# Mutating a minibinder against SsrA-binding protein

Target, SsrA-binding protein from Symbiobacterium thermophilum: MARAKAEIQPVAENRKARHDYFVEETYEAGIVLVGSEVKSCRAGRVNLRDAYAQIKDGEIFLLNCHISPFEQANRFNHEPLRPRKLLMHKSEIHRLYGKVREKGFTLVPLRLYFNQKGKVKVELALAKGKRAYDKRDDIAAREAKREMARALRGRYDD

Starting minibinder, 80 residues: EFYIPQGATREEVIAAADRIGRRLDEGLDPSMGDDDAEDLRDLPYLLRQEGLLSDPRYRRVYDQVQRALDRYEERRARRQ

The predicted pose of the binder on its target:
Amino acid sequence: MARAKAEIQPVAENRKARHDYFVEETYEAGIVLVGSEVKSCRAGRVNLRDAYAQIKDGEIFLLNCHISPFEQANRFNHEPLRPRKLLMHKSEIHRLYGKVREKGFTLVPLRLYFNQKGKVKVELALAKGKRAYDKRDDIAAREAKREMARALRGRYDD
Amino acid sequence: EFYIPQGATREEVIAAADRIGRRLDEGLDPSMGDDDAEDLRDLPYLLRQEGLLSDPRYRRVYDQVQRALDRYEERRARRQ
């Protein structure tokens, strides 16, 4: 069967991430999927709302990305929330590892799409949560903020 | 050449492993470019996922591919 080259086609967007985070950088990553997952992506049955990426042992994984079971693949369906390996250059993974160790940064997917080769790709964001700003705006009385700054972290030896 | 369809079945993974193993035995990894590396990057994970690493033939392909990708990443890093 001849496979037609597809135009770039959207699969899913993470609207919550754009609301909850300031996006600093974006990267394109490949993602390792099984056949039932590819079919569900083609049907747009992906939820990125609670998804994030983690780096472990020099590899990067997408977690909490819900890909619904594909109805026609009953016996061979996937687990919807299984961890999935992302495919990026080692230098990019190394750089991201250094960045996410900085306070407040996390890796969140912004969208999934099919590229021109028919493969699902992930737009991955290096992002900083807005929640800390909201809390600081609400609580930051002028004098309390000054005292907290002097205490600075308040860290004790672990 | 090194392309593996996303979501490949176990049989397709086996066929890809045989093809790619032969290509790497022929010494093609020094000519591997960015597109080839991107296409090849899935195979080690797919071999593990399909339980093929207990077969010495596919363990050999796994090791060959990992070495080729490591050499590619070293070449890529030197360009920067």

The target site combined hydrophobic side chains (Val32, Leu87, Met88) with lysines 85, 90, 117, 119 and 121. The starting binder, the first reference, met it with an N-terminal loop and helices 2 and 3. All structures and binding changes here were computed, not measured.

## Gln6→Val and Arg41→Trp

In the binder's loop, Gln6 hydrogen-bonded to the target backbone at Ile31 and Val120; Arg41, in helix 2, lay against target Leu87 and Met88. The pair was predicted to weaken binding. No reliable pose emerged, but valine cannot reproduce glutamine's side-chain hydrogen bonds.

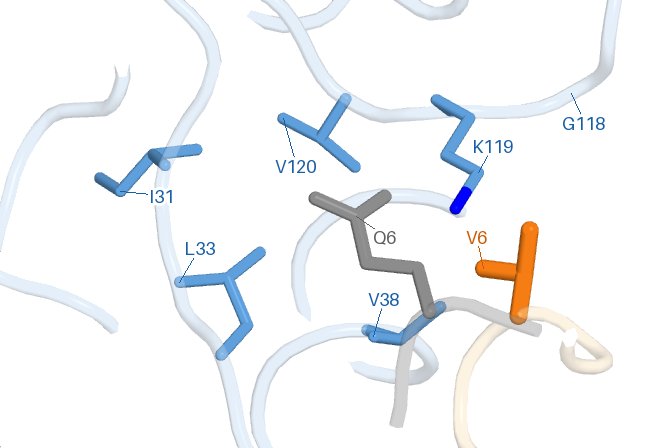
Gln6→Val, with the old side chain gray, the new one orange, and target residues including Ile31 and Val120 blue. Throughout, dashed lines are the polar contacts of just the one model drawn; some don't hold up in repeat predictions, and the text doesn't count them.

## Gln6→Met and Arg76→Gln

Gln6 also nestled among target Leu33, Val38 and Lys119, while Arg76 in helix 3 touched target His89. Predicted affinity was lower, and the pose uncertain. Methionine offers similar length without the amide, so filling the space may be insufficient.

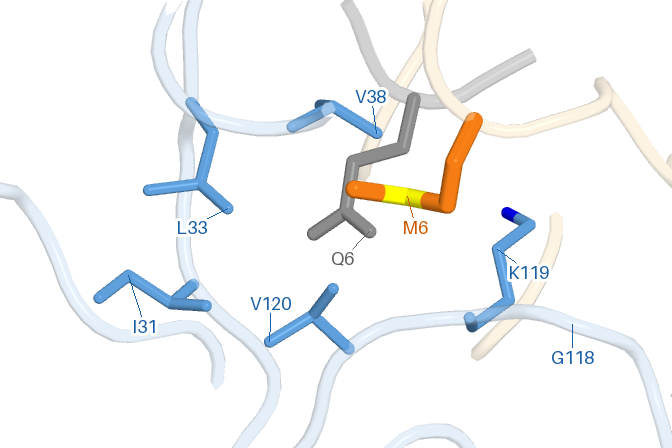
Gln6→Met among target Ile31, Leu33, Val38 and Val120.

## Pro5→Gln and Glu38→Gln

Loop residue Pro5 had no steady target contact; Glu38 in helix 2 formed a salt bridge with target Lys121. These mutations were predicted to be harmful. Without a dependable pose, lost charge pairing and a looser loop remained only possible causes.

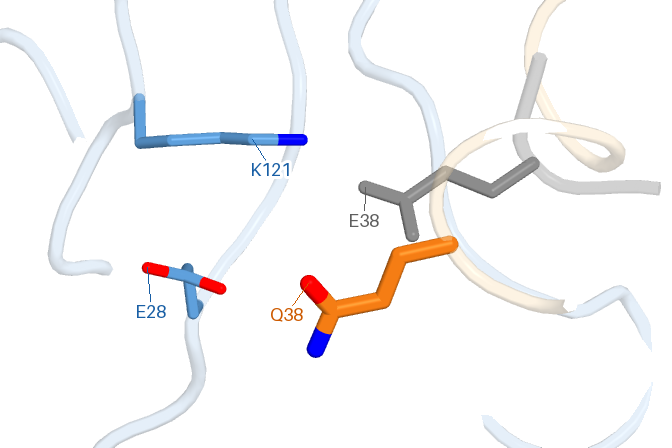
Glu38→Gln with target Glu28 and Lys121.

## Gln6→Trp and Arg76→Thr

This variant replaced the backbone-binding glutamine and the arginine beside target His89. Predicted affinity was far lower. The binder could not be placed with confidence; tryptophan may have been too bulky for the glutamine's niche.

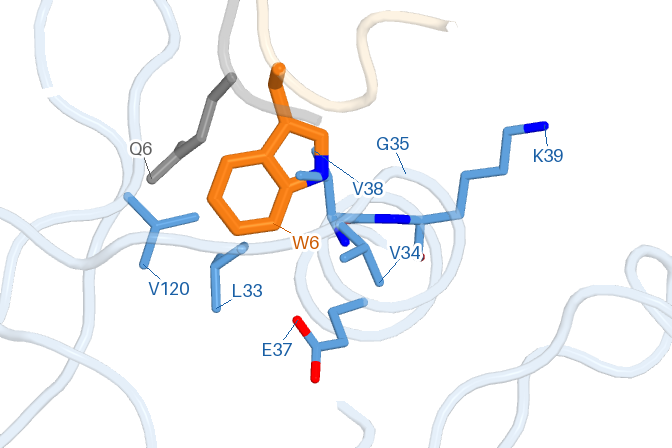
Gln6→Trp overlaid on the reference pose, near target Leu33, Val38 and Val120.

## Glu38→Asp and Gln49→Tyr

In helix 2, Glu38 paired with target Lys121, and Gln49 had no regular partner. The mutations were predicted to be harmless but brought no gain, so the reference stood. Asp38 kept the salt bridge, suggesting that a shorter acid sufficed, and Tyr49 reached target Val34.

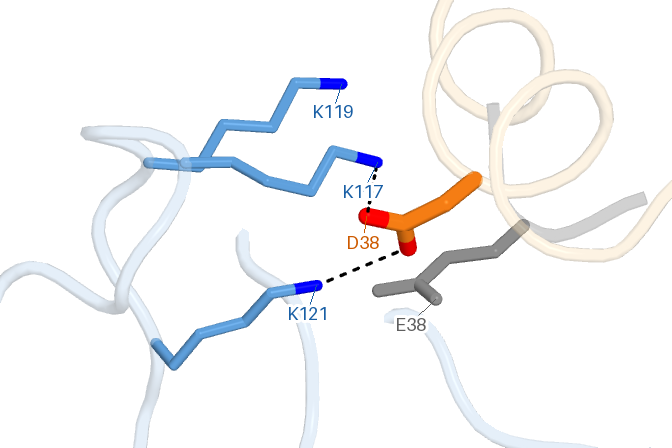
Glu38→Asp with target Lys117, Lys119 and Lys121.

## Arg41→Val and Gln80→Ser

Arg41 rested on target Leu87 and Met88, whereas terminal Gln80 made no lasting contact. The variant was predicted to bind more weakly and gave no trustworthy pose. Valine's short reach and poor helix propensity could both have contributed.

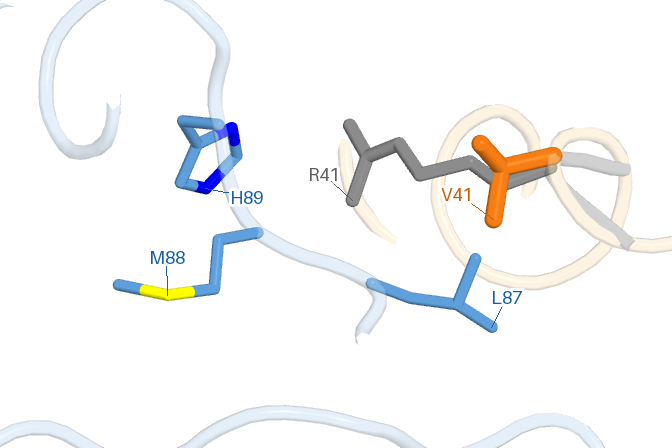
Arg41→Val overlaid on the reference pose, beside target Leu87, Met88 and His89.

## Asp39→Asn and Asp42→Ser

Both acids sat in helix 2, Asp39 paired with target Lys117 and Asp42 against target Leu87. Replacing them was predicted to strengthen binding greatly, and this variant became the reference.

The pose shifted. Asn39 hydrogen-bonded to target Lys119, Ser42 stayed against Leu87, and binder Asp35 took over the bridge to Lys117. Binder Glu38 reached Leu87 and Arg41 bonded to the target's Met88 backbone, while binder Tyr3 and Ile4 lost their contacts. Removing a charge beside hydrophobic Leu87 plausibly let the helix settle better, though neither mutation was tested alone.

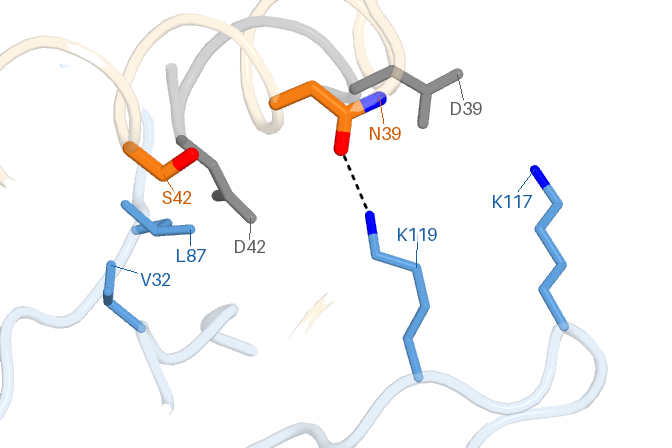
Asp39→Asn and Asp42→Ser with target Val32, Leu87, Lys117 and Lys119.

## Gln6→Leu and Tyr45→Met

Gln6 still held the target backbone. Tyr45, in helix 2, lay on target Val32 and Lys85 and hydrogen-bonded to Arg82. Predicted affinity fell far below that of the new reference. The pose was unresolved, but losing both an amide and an aromatic ring may have loosened two anchors.

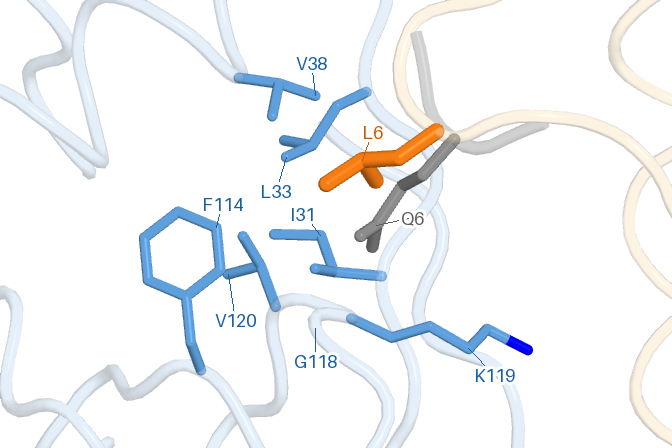
Gln6→Leu overlaid on the reference pose, among target Ile31, Leu33 and Val120.

## Ile14→Lys and Pro44→Ala

Neither Ile14 in helix 1 nor Pro44 in helix 2 touched the target consistently. Predicted affinity was much higher, and both mutations were carried into the reference.

The new residues made no steady contact either. Elsewhere, binder Arg48 gained a salt bridge with target Glu59, Ser42 eased away from target Leu87, and Tyr45 and Gln49 lost hydrogen bonds to target Arg82. Replacing proline may have regularized helix 2, but the contacts alone did not explain so large a gain.

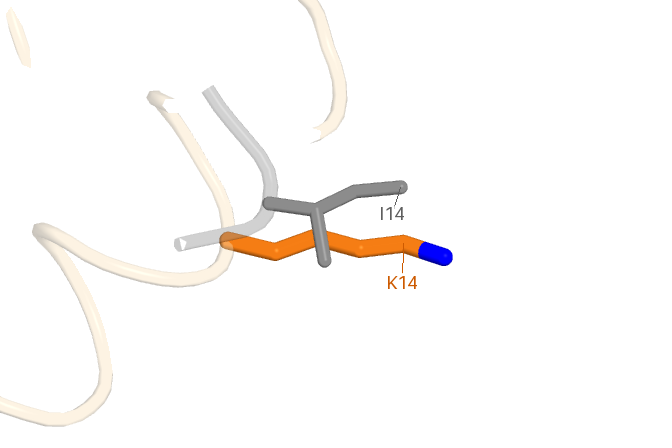
Ile14→Lys, with no target residue near enough to draw.

## Gly7→Leu and Arg41→Asp

Loop residue Gly7 shared a backbone-to-backbone hydrogen bond with target Leu33, and Arg41 bonded to the target's Met88 backbone. The pair was predicted to be very harmful. Leu7 merely grazed target Val34, and neighbouring Gln6 lost its bond to target Val120, suggesting a distorted loop. Asp41 exchanged Met88 for target Leu87 and a salt bridge with Lys85, apparently too little compensation.

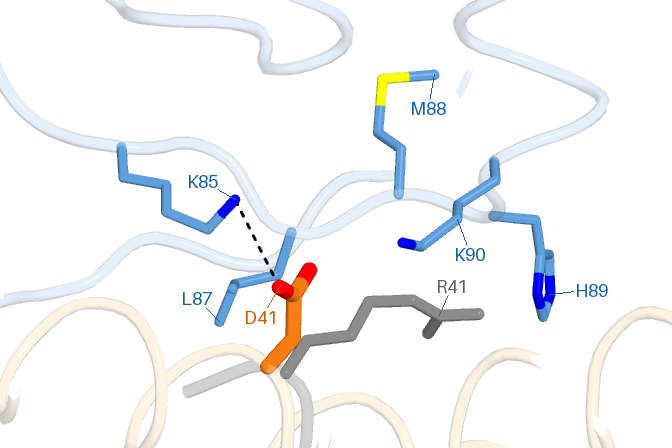
Arg41→Asp with target Lys85, Leu87 and Met88.

## Tyr45→Ile and Glu73→Asn

Tyr45 now covered target Val32, Phe61 and Lys85; Glu73 in helix 3 hydrogen-bonded to the target's Lys90 backbone. Binding was predicted to weaken sharply. Ile45 kept Val32 and Lys85 but missed Phe61, and Asn73 disengaged. Either shorter side chain could have been responsible.

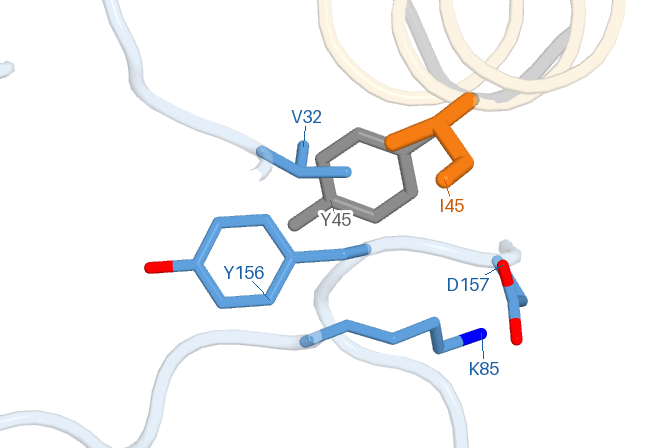
Tyr45→Ile near target Val32 and Lys85, with the reference binder overlaid on the new pose.

## Glu38→Tyr and Tyr45→Trp

Glu38 bridged target Lys119 and Lys121, while Tyr45 occupied the patch around target Phe61. Predicted affinity was lower. Trp45 retained the tyrosine's partners, whereas Tyr38 lay on target Leu87, Met88 and His89. Hydrophobic contact probably failed to repay the lost salt bridges, although tryptophan's bulk could also have mattered.

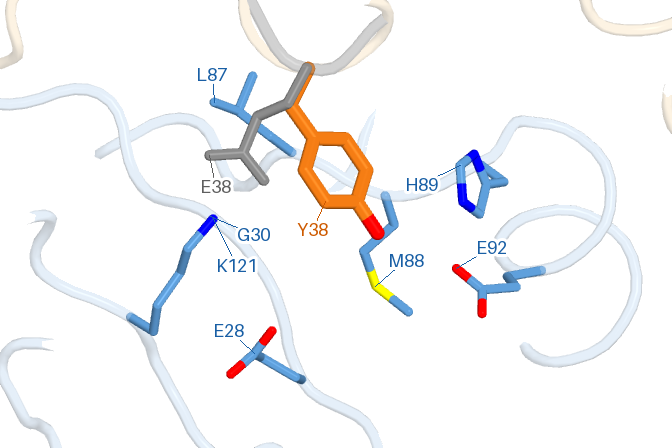
Glu38→Tyr with target Leu87, Met88, His89 and Lys121.

## Gln6→Tyr and Ser42→Ala

Gln6 bonded to target Ile31 and Val120; Ser42 only brushed target Val32 and Leu87. The mutations were predicted to weaken binding greatly. Ala42 settled against Leu87, and Tyr6 kept the Val120 bond but lost the one to Ile31. That loss seemed the likelier cause.

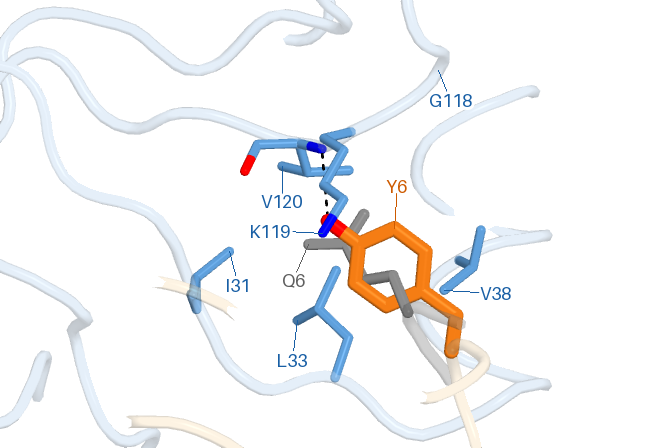
Gln6→Tyr with target Ile31, Val38, Lys119 and Val120.

## Tyr45→Leu and Glu73→Asn

The tyrosine on target Val32, Phe61 and Lys85 was again replaced along with the glutamate at target Lys90. Predicted affinity was much lower, with no convincing pose. Leucine may have been a poor substitute for a flat ring, but like isoleucine it came with Asn73, leaving the cause ambiguous.

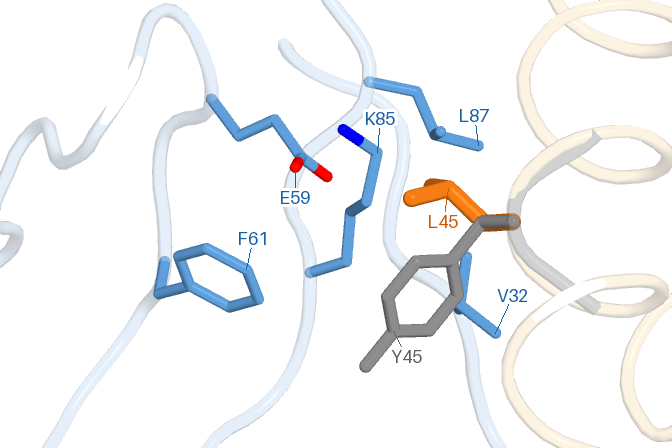
Tyr45→Leu overlaid on the reference pose, by target Val32, Phe61 and Lys85.

## Asp34→Glu and Asn39→Asp

In helix 2, Asp34 touched target His89 and Asn39 hydrogen-bonded to target Lys119. Predicted affinity was essentially unchanged, and the reference was kept. Glu34 hydrogen-bonded to His89, and Asp39 gained a bridge to Lys119 as binder Glu38 lost its own, perhaps an even trade. Tolerance of the restored Asp39 hinted that Asp42→Ser had mattered more earlier, without proving it.

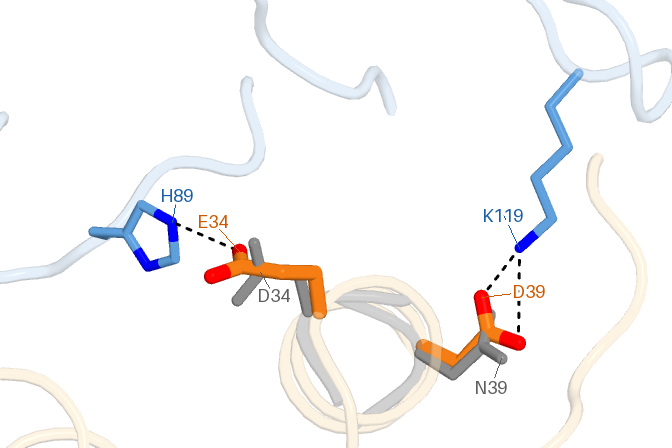
Asp34→Glu and Asn39→Asp with target His89 and Lys119.

## Gln6→Tyr and Ala37→Ile

Gln6 linked the target backbone at Ile31 and Val120; Ala37 in helix 2 had no stable contact. This pair was predicted to be very harmful. Ile37 found no partner, and Tyr6 again lacked the Ile31 bond. The same result with a different companion mutation pointed toward the tyrosine.

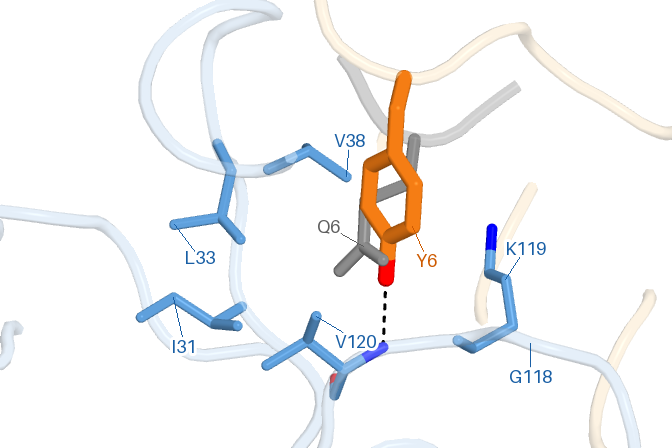
Gln6→Tyr beside target Ile31, Leu33, Val38 and Val120.

## The resulting design

The best design carried Ile14→Lys, Asp39→Asn, Asp42→Ser and Pro44→Ala. It had a confidently modelled interface and far higher predicted affinity than the start.

Final sequence: EFYIPQGATREEVKAAADRIGRRLDEGLDPSMGDDDAENLRSLAYLLRQEGLLSDPRYRRVYDQVQRALDRYEERRARRQ

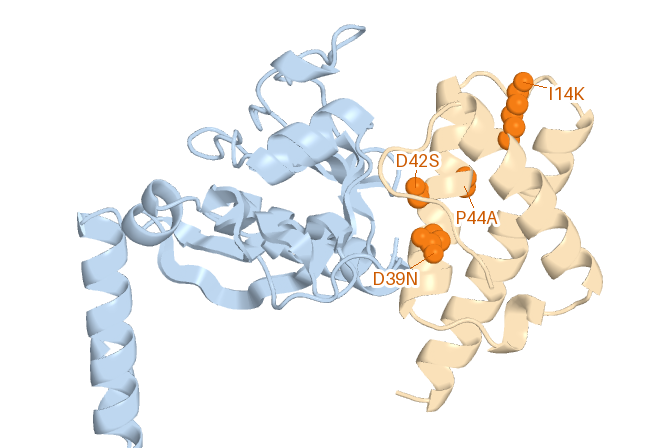
The final complex, with the target pale blue, the binder pale orange and the mutated side chains as orange spheres.

## What this target wants from a binder

The predictions favored a loop that bonded to the target backbone, with Gln6 reaching Ile31 and Val120 and Gly7 pairing with Leu33. Along helix 2, they favored an acid at 38 for target Lys121, arginine at 41 against Met88, and tyrosine at 45 over Val32, Phe61 and Lys85. Binder Asp35, Arg48 and Glu73 added polar contacts with target Lys117, Glu59 and Lys90, respectively. The best design also had a small neutral residue at 42 and alanine at 44, while 39 accepted asparagine or aspartate.

Because mutations came in pairs, these preferences remain inferences. The predictions argued against hydrophobic or aromatic replacements for Gln6, bulk at 7, an uncharged residue at 38, aliphatic residues at 45, and proline within helix 2. Despite the site's many lysines, acids appeared useful where they met a polar partner and unfavorable at 42, against target Leu87.